# Nanobody mutations against a conger eel CARD protein

The target is a CARD domain-containing protein from Conger conger.

Target sequence: MAQHFIDRHRTALIQRVCDVTAILDRLLECGVVTQSGYDEIQAGNTKQDKMRKLLSGPIHSGGEIAKDALLEILQAQEPFLVEDLKPHKG

Starting nanobody (both chains numbered sequentially): QVQLVESGGGLVQAGGSLRLSCAASGSIASINSMGWYRQAPGKERELVAAIIDNGRTNYADSVKGRFTISRDNAKNTVYLQMNSLKPEDTAVYYCNFIIWSIRLRRFPLEKYWGKGTPVTVSS

This is the structural model for those sequences.
Amino acid sequence: MAQHFIDRHRTALIQRVCDVTAILDRLLECGVVTQSGYDEIQAGNTKQDKMRKLLSGPIHSGGEIAKDALLEILQAQEPFLVEDLKPHKG
Amino acid sequence: QVQLVESGGGLVQAGGSLRLSCAASGSIASINSMGWYRQAPGKERELVAAIIDNGRTNYADSVKGRFTISRDNAKNTVYLQMNSLKPEDTAVYYCNFIIWSIRLRRFPLEKYWGKGTPVTVSS
């Protein structure tokens, strides 16, 4: 079973995502994150804490659907990070 | 249905400048981000510059200080100002729009690509 991009790059996403709030806003709008989940994550003290809460909470529990939505949002909001993490050649 | 039309490519001598434009047509709900990619012969397509909905910009290291991405939201248009061009910048340049659609919870964004505009920088 191939590991999802989100799971494969968990540490890099925690360390390098710049604007967690923008990502959370989009996840709330598409229904992947509930309002209560959004509020709990936003209560985190650092960007890293927020990303840990996001990935361990609603992204984990939402399975492949949530992970695919998050990857799409990351491609739009953090395009250089996503490009850097992708494997190069086949 | 969104269609992207690029313009502004061509042949230029090293040290010169070009301004690429990419305009979106059709019904657009909300543009999340816009970017420019390039692909030189025999190379993989690489991200050159991106601008996201809050105005934040990012650039590949190879073009920082020389290229500037900008947008005109009223025209749904993204630009790439390319200054101090080098032969290494020779490539086909593609614009990319990522649009918030909410058609699918799992895939809430749509990605659109232009057909590409060739840029040749001669020494």

All structures and outcomes here are model predictions, not experimental results.

## N32L and S33D

In the binder's CDR1, Asn32 and Ser33 both rest on target Ala76, hydrogen bonding to target Gln77 and the Ala76 backbone, respectively. With N32L and S33D, predicted affinity falls sharply. The variant has no reliable pose, perhaps because it disrupts these bonds.

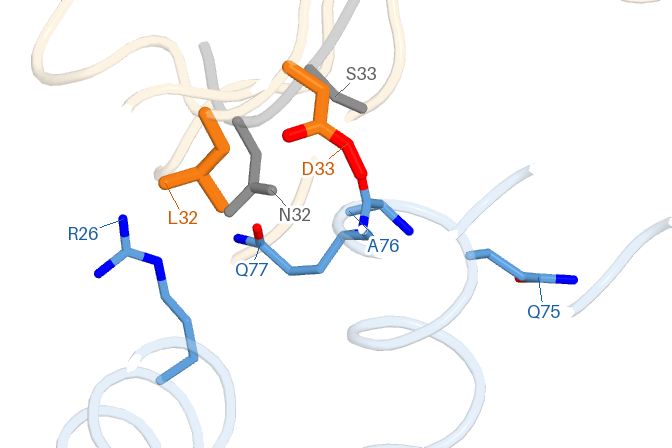
N32L and S33D near target Ala76 and Gln77, with old side chains gray, new ones orange and target residues blue. Dashes in these pictures mark polar contacts in a single prediction; the text counts only contacts that most of the models share.

## N32Y and K111Y

Binder Asn32 bonds to target Gln77, and CDR3 Lys111 to target Gln75. Introducing tyrosine at both positions is predicted to impair binding severely. No dependable pose emerges; either ring may fit its polar site poorly.

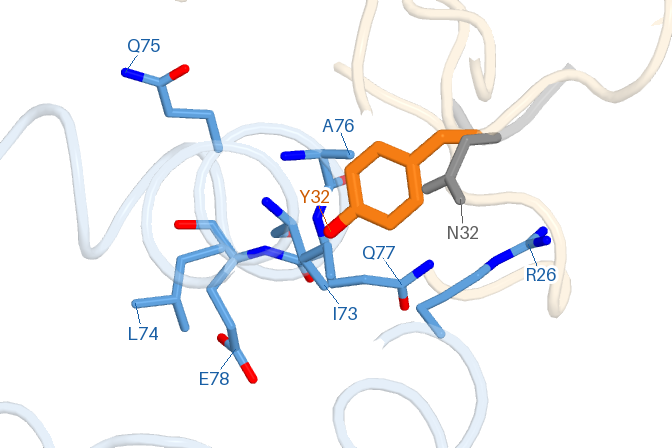
N32Y near target Arg26, Ala76 and Gln77, overlaid on the earlier pose.

## D53Y and R56N

In CDR2, Asp53 and Arg56 form salt bridges with target Arg26 and Glu78, respectively, and both bond to target Gln77. With D53Y and R56N, the modelled grip is far worse. The pose is uncertain, plausibly because both charge pairs disappear.

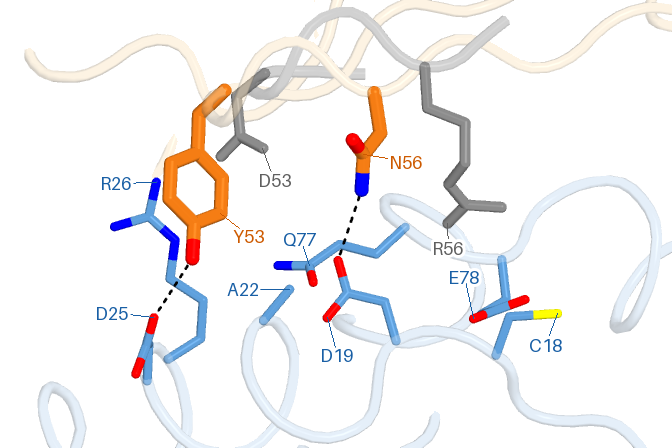
D53Y and R56N near target Arg26, Gln77 and Glu78.

## N32D and N58G

Binder Asn32 contacts target Ala76 and Gln77, while CDR2 Asn58 lies against target Phe80. Changing them to aspartate and glycine tightens the predicted hold, and this variant becomes the incumbent.

Asp32 keeps the asparagine's contacts and adds a salt bridge to target Arg26, whereas Gly58 only grazes Phe80. The new charge pair is a likely contributor, although neither mutation is tested alone. CDR3 also shifts, with Phe107 gaining target Ala69 and Ile73 and Arg105 losing its contacts.

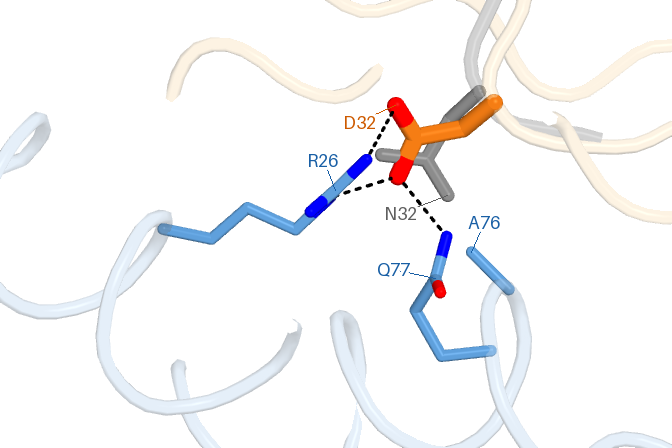
N32D near target Arg26, Ala76 and Gln77.

## R106S and L109R

In the incumbent's CDR3, Arg106 has no stable target contact, while Leu109 packs against target Glu72 and Ile73. R106S with L109R lowers predicted affinity. Ser106 stays unengaged; Arg109 gains a salt bridge to Glu72 and a hydrogen bond to target Gln75 but leaves Ile73. These polar gains may not repay the lost nonpolar fit.

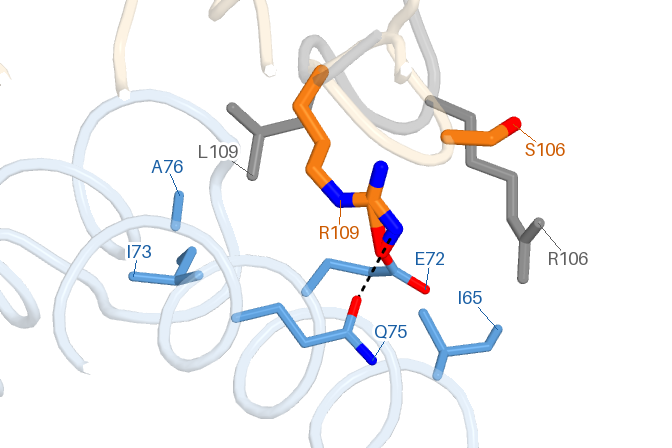
R106S and L109R near target Glu72, Ile73 and Gln75.

## L104P and F107L

CDR3 Leu104 makes no lasting contact, whereas Phe107 covers target Cys30, Ala69, Glu72 and Ile73. Introducing L104P and F107L has little effect on predicted binding, and the incumbent stays. Leu107 reaches only Glu72. New hydrogen bonds, from binder Ser30 to target Arg26 and binder Asn54 to target Asp19, may offset this and other losses.

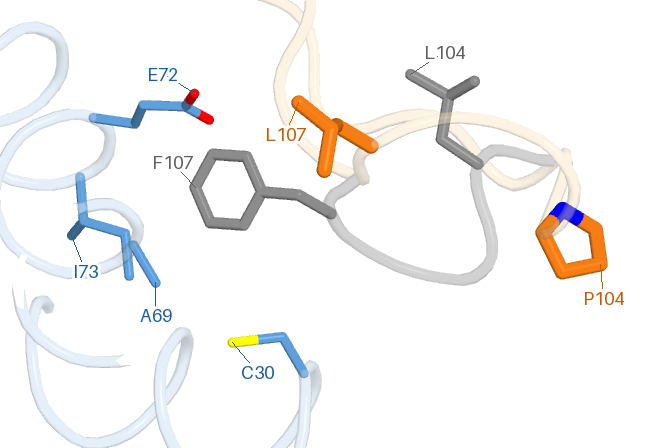
L104P and F107L with target Cys30, Ala69, Glu72 and Ile73.

## I52V and L109R

CDR2 Ile52 sits against target Gln77 and Pro79, and binder Leu109 against target Glu72 and Ile73. With I52V and L109R, the binder is predicted to grip worse. Val52 preserves its contacts but Arg109 only brushes the target, suggesting that the cost lies at position 109.

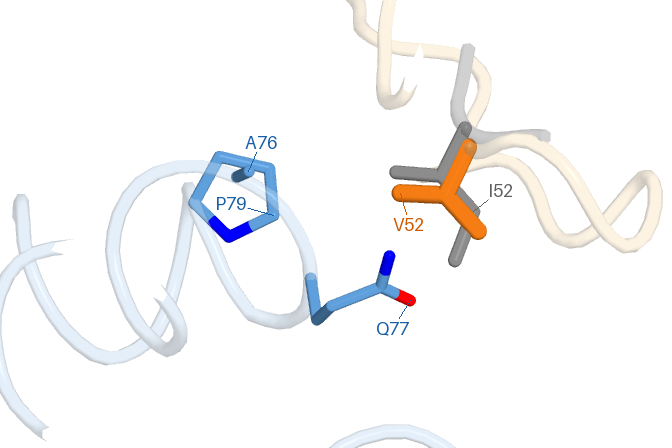
I52V near target Gln77 and Pro79.

## I52V and L104P

Here the mutation of binder Ile52, which touches target Gln77 and Pro79, accompanies proline at the unengaged Leu104. The modelled hold is tighter, and the new incumbent carries N32D, I52V, N58G and L104P.

Val52 keeps both contacts, and Pro104 adds none. The binder's Ser30 and Asn54 bond to target Arg26 and Asp19, respectively, and its Trp100 regains target Cys30, though its Asp53 loses the salt bridge to Arg26. Proline may act indirectly by restricting the CDR3 backbone, but its share of the gain is unresolved.

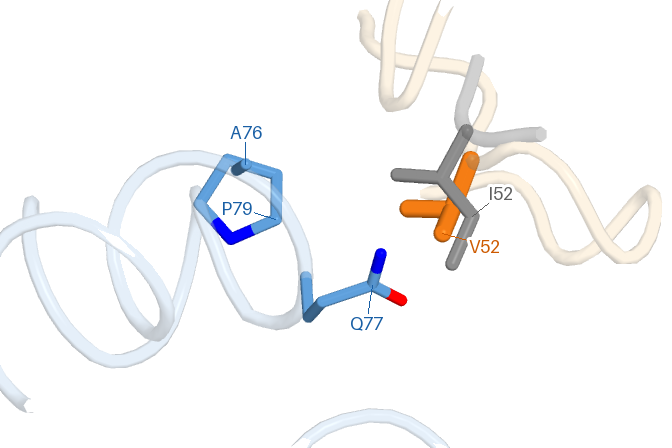
I52V beside target Ala76, Gln77 and Pro79.

## S33M and L109R

Binder Ser33 bonds to the backbone of target Ala76, and Leu109 lies on target Glu72 and Ile73. S33M with L109R greatly lowers predicted affinity relative to the incumbent. Met33 reaches target Pro79 but lacks the hydrogen bond, Arg109 leaves Ile73, and binder Lys111 loses a salt bridge to Glu72. Both mutations may contribute.

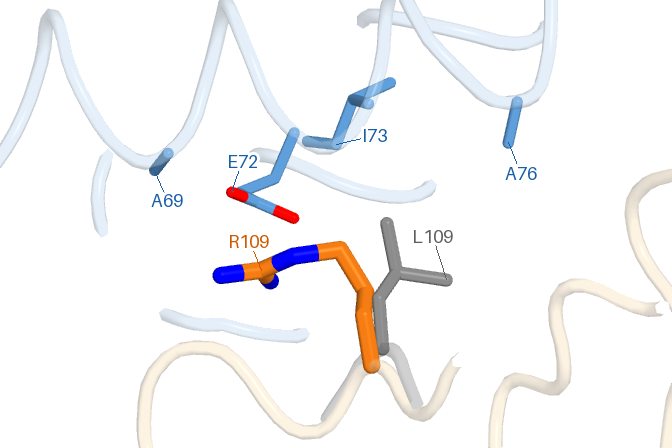
L109R near target Glu72 and Ile73.

## S33M and F107L

This variant replaces the binder's Ser33, bonded to target Ala76, and its Phe107, spread across target Cys30, Ala69, Glu72 and Ile73. The pair is predicted to impair binding. Met33 again forfeits the hydrogen bond, and Leu107 trades Cys30 and Ile73 for target Asp68, probably a poorer partner for a nonpolar side chain.

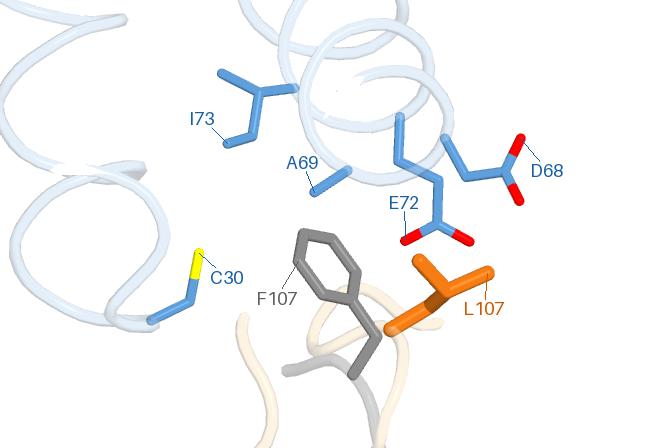
F107L near target Cys30, Asp68, Glu72 and Ile73.

## S30G and D53P

CDR1 Ser30 bonds to target Arg26, while binder Asp53 now only skims Arg26 and target Gln77. With S30G and D53P, the computed grip is much worse. Neither new residue holds a contact. The lost serine bond may matter, and proline may distort CDR2.

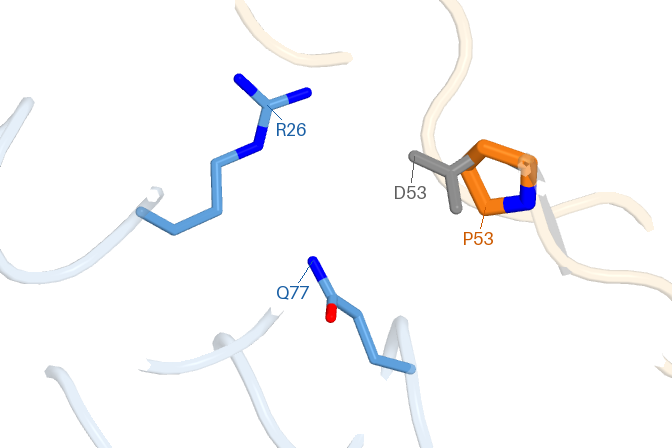
D53P near target Arg26 and Gln77.

## F107L and L109R

Binder Phe107 and Leu109 share target Glu72 and Ile73. Changing them to leucine and arginine loosens the predicted hold considerably. Arg109 pairs with Glu72, but neither residue reaches Ile73, and Leu107 also leaves target Cys30 and Ala69. Lost hydrophobic packing is the likely cause.

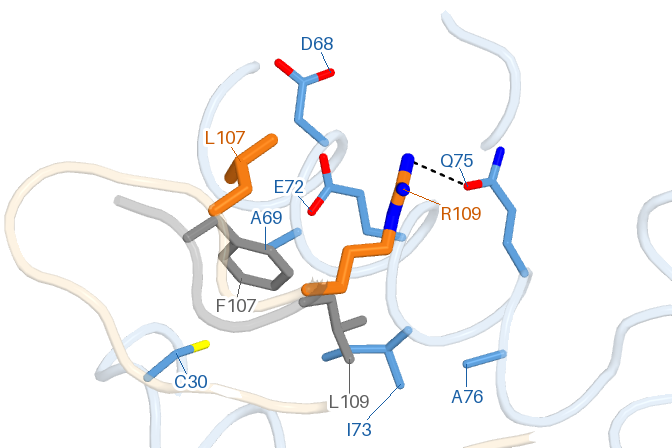
F107L and L109R near target Cys30, Ala69, Glu72 and Ile73.

## L109R and E110I

Binder Leu109 touches target Glu72 and Ile73; neighboring Glu110 has no persistent contact. With L109R and E110I, predicted affinity drops steeply. Ile110 remains unengaged, yet Arg109 keeps Ile73 and bonds to Glu72 and target Gln75, so the local contacts do not explain the drop. Elsewhere, the binder's Ser30 loses target Arg26 and its Pro108 loses target Cys30.

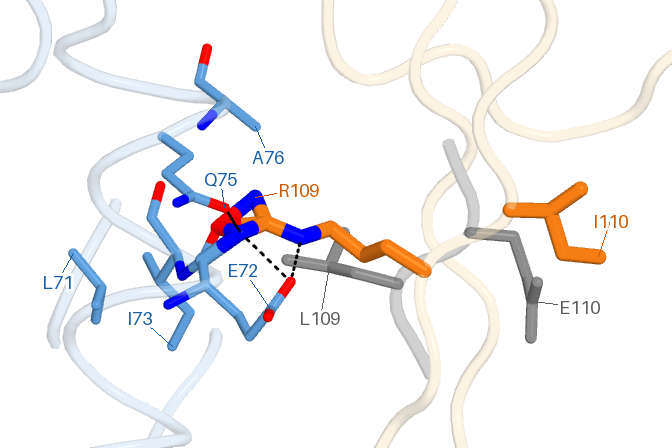
L109R and E110I near target Glu72, Ile73 and Gln75.

## W100L and L109R

CDR3 Trp100 covers target Arg26, Glu29 and Cys30 and hydrogen bonds to Glu29; binder Leu109 rests on target Glu72 and Ile73. Introducing W100L and L109R strongly impairs modelled binding. Leu100 keeps Arg26 but exchanges Glu29 and Cys30 for Ile73 and target Ala76, while Arg109 gives up Ile73 and bonds to Glu72 and target Gln75. Leucine probably cannot replace the broad indole ring and its hydrogen bond donor.

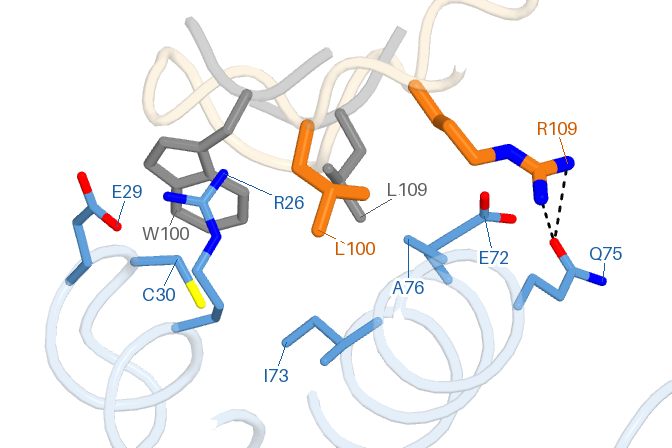
W100L and L109R near target Arg26, Glu29, Cys30 and Glu72.

## R56K and L109I

Binder Arg56 engages target Glu78 and the Gln77 backbone, and Leu109 contacts target Glu72 and Ile73. With R56K and L109I, the predicted grip is worse. Lys56 loses both bonds and only grazes target Cys18, while Ile109 keeps Glu72 alone. Side-chain shape seems to matter even when charge and hydrophobicity are conserved.

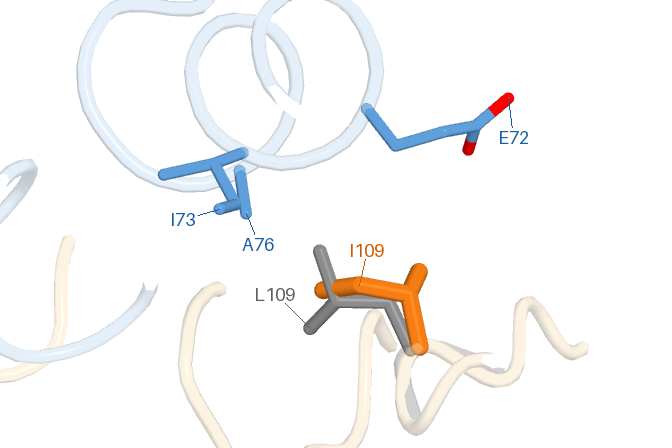
L109I near target Glu72 and Ile73.

## D53G and Y59D

In CDR2, Asp53 lightly touches target Arg26 and Gln77, and Tyr59 grazes target Phe80. Changing them to glycine and aspartate leaves the predicted hold about the same, so the incumbent stays. Gly53 makes no contact and Asp59 remains marginal. Asp53 thus appears dispensable here, perhaps because binder Asp32 already pairs with Arg26.

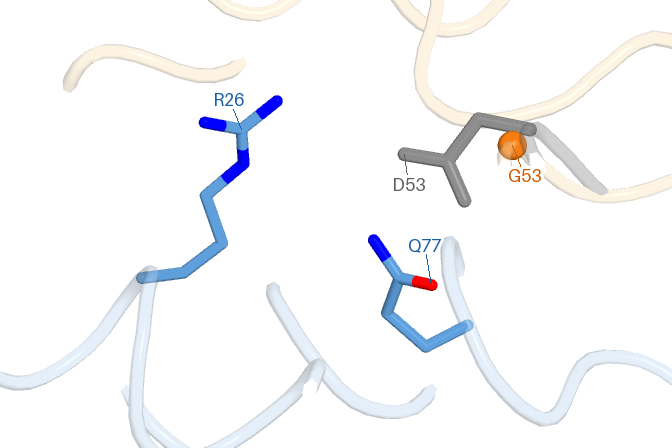
D53G near target Arg26 and Gln77.

## Final design and target preferences

The best design carries N32D, I52V, N58G and L104P. It has a confidently modelled interface and is predicted to bind far better than the starting nanobody.

Final sequence: QVQLVESGGGLVQAGGSLRLSCAASGSIASIDSMGWYRQAPGKERELVAAIVDNGRTGYADSVKGRFTISRDNAKNTVYLQMNSLKPEDTAVYYCNFIIWSIRPRRFPLEKYWGKGTPVTVSS

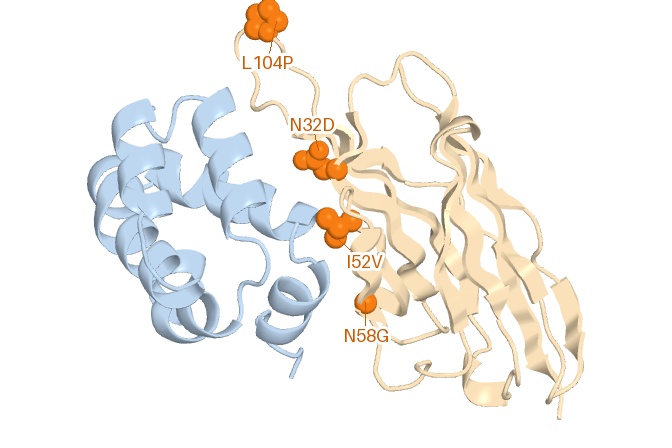
The final complex, target pale blue and binder pale orange, with mutated side chains as orange spheres.

Because mutations come in pairs, single-position preferences are inferences. The predictions favor large hydrophobic CDR3 residues on the target's helices: Trp100 over target Arg26, Glu29 and Cys30, and Phe107 and Leu109 over target Ile73 and its neighbors. Binder Val52 and framework Leu47 extend the packing to target Pro79.

Around this surface, the predictions favor well-placed polar groups. The binder's Asp32 and Ser30 meet target Arg26, its small Ser33 bonds to the target Ala76 backbone, its Arg56 pairs with target Glu78, and its Lys111 with target Glu72. Binder positions 53 and 58 can accept glycine, and 104 accepts proline.

The clearest mutation to avoid is L109R, which lowers predicted affinity in every pairing, even when it forms a salt bridge. The predictions also caution against bulky residues at binder positions 32 and 33, tyrosine or proline at 53, replacing Arg56, and shrinking Trp100 or Phe107.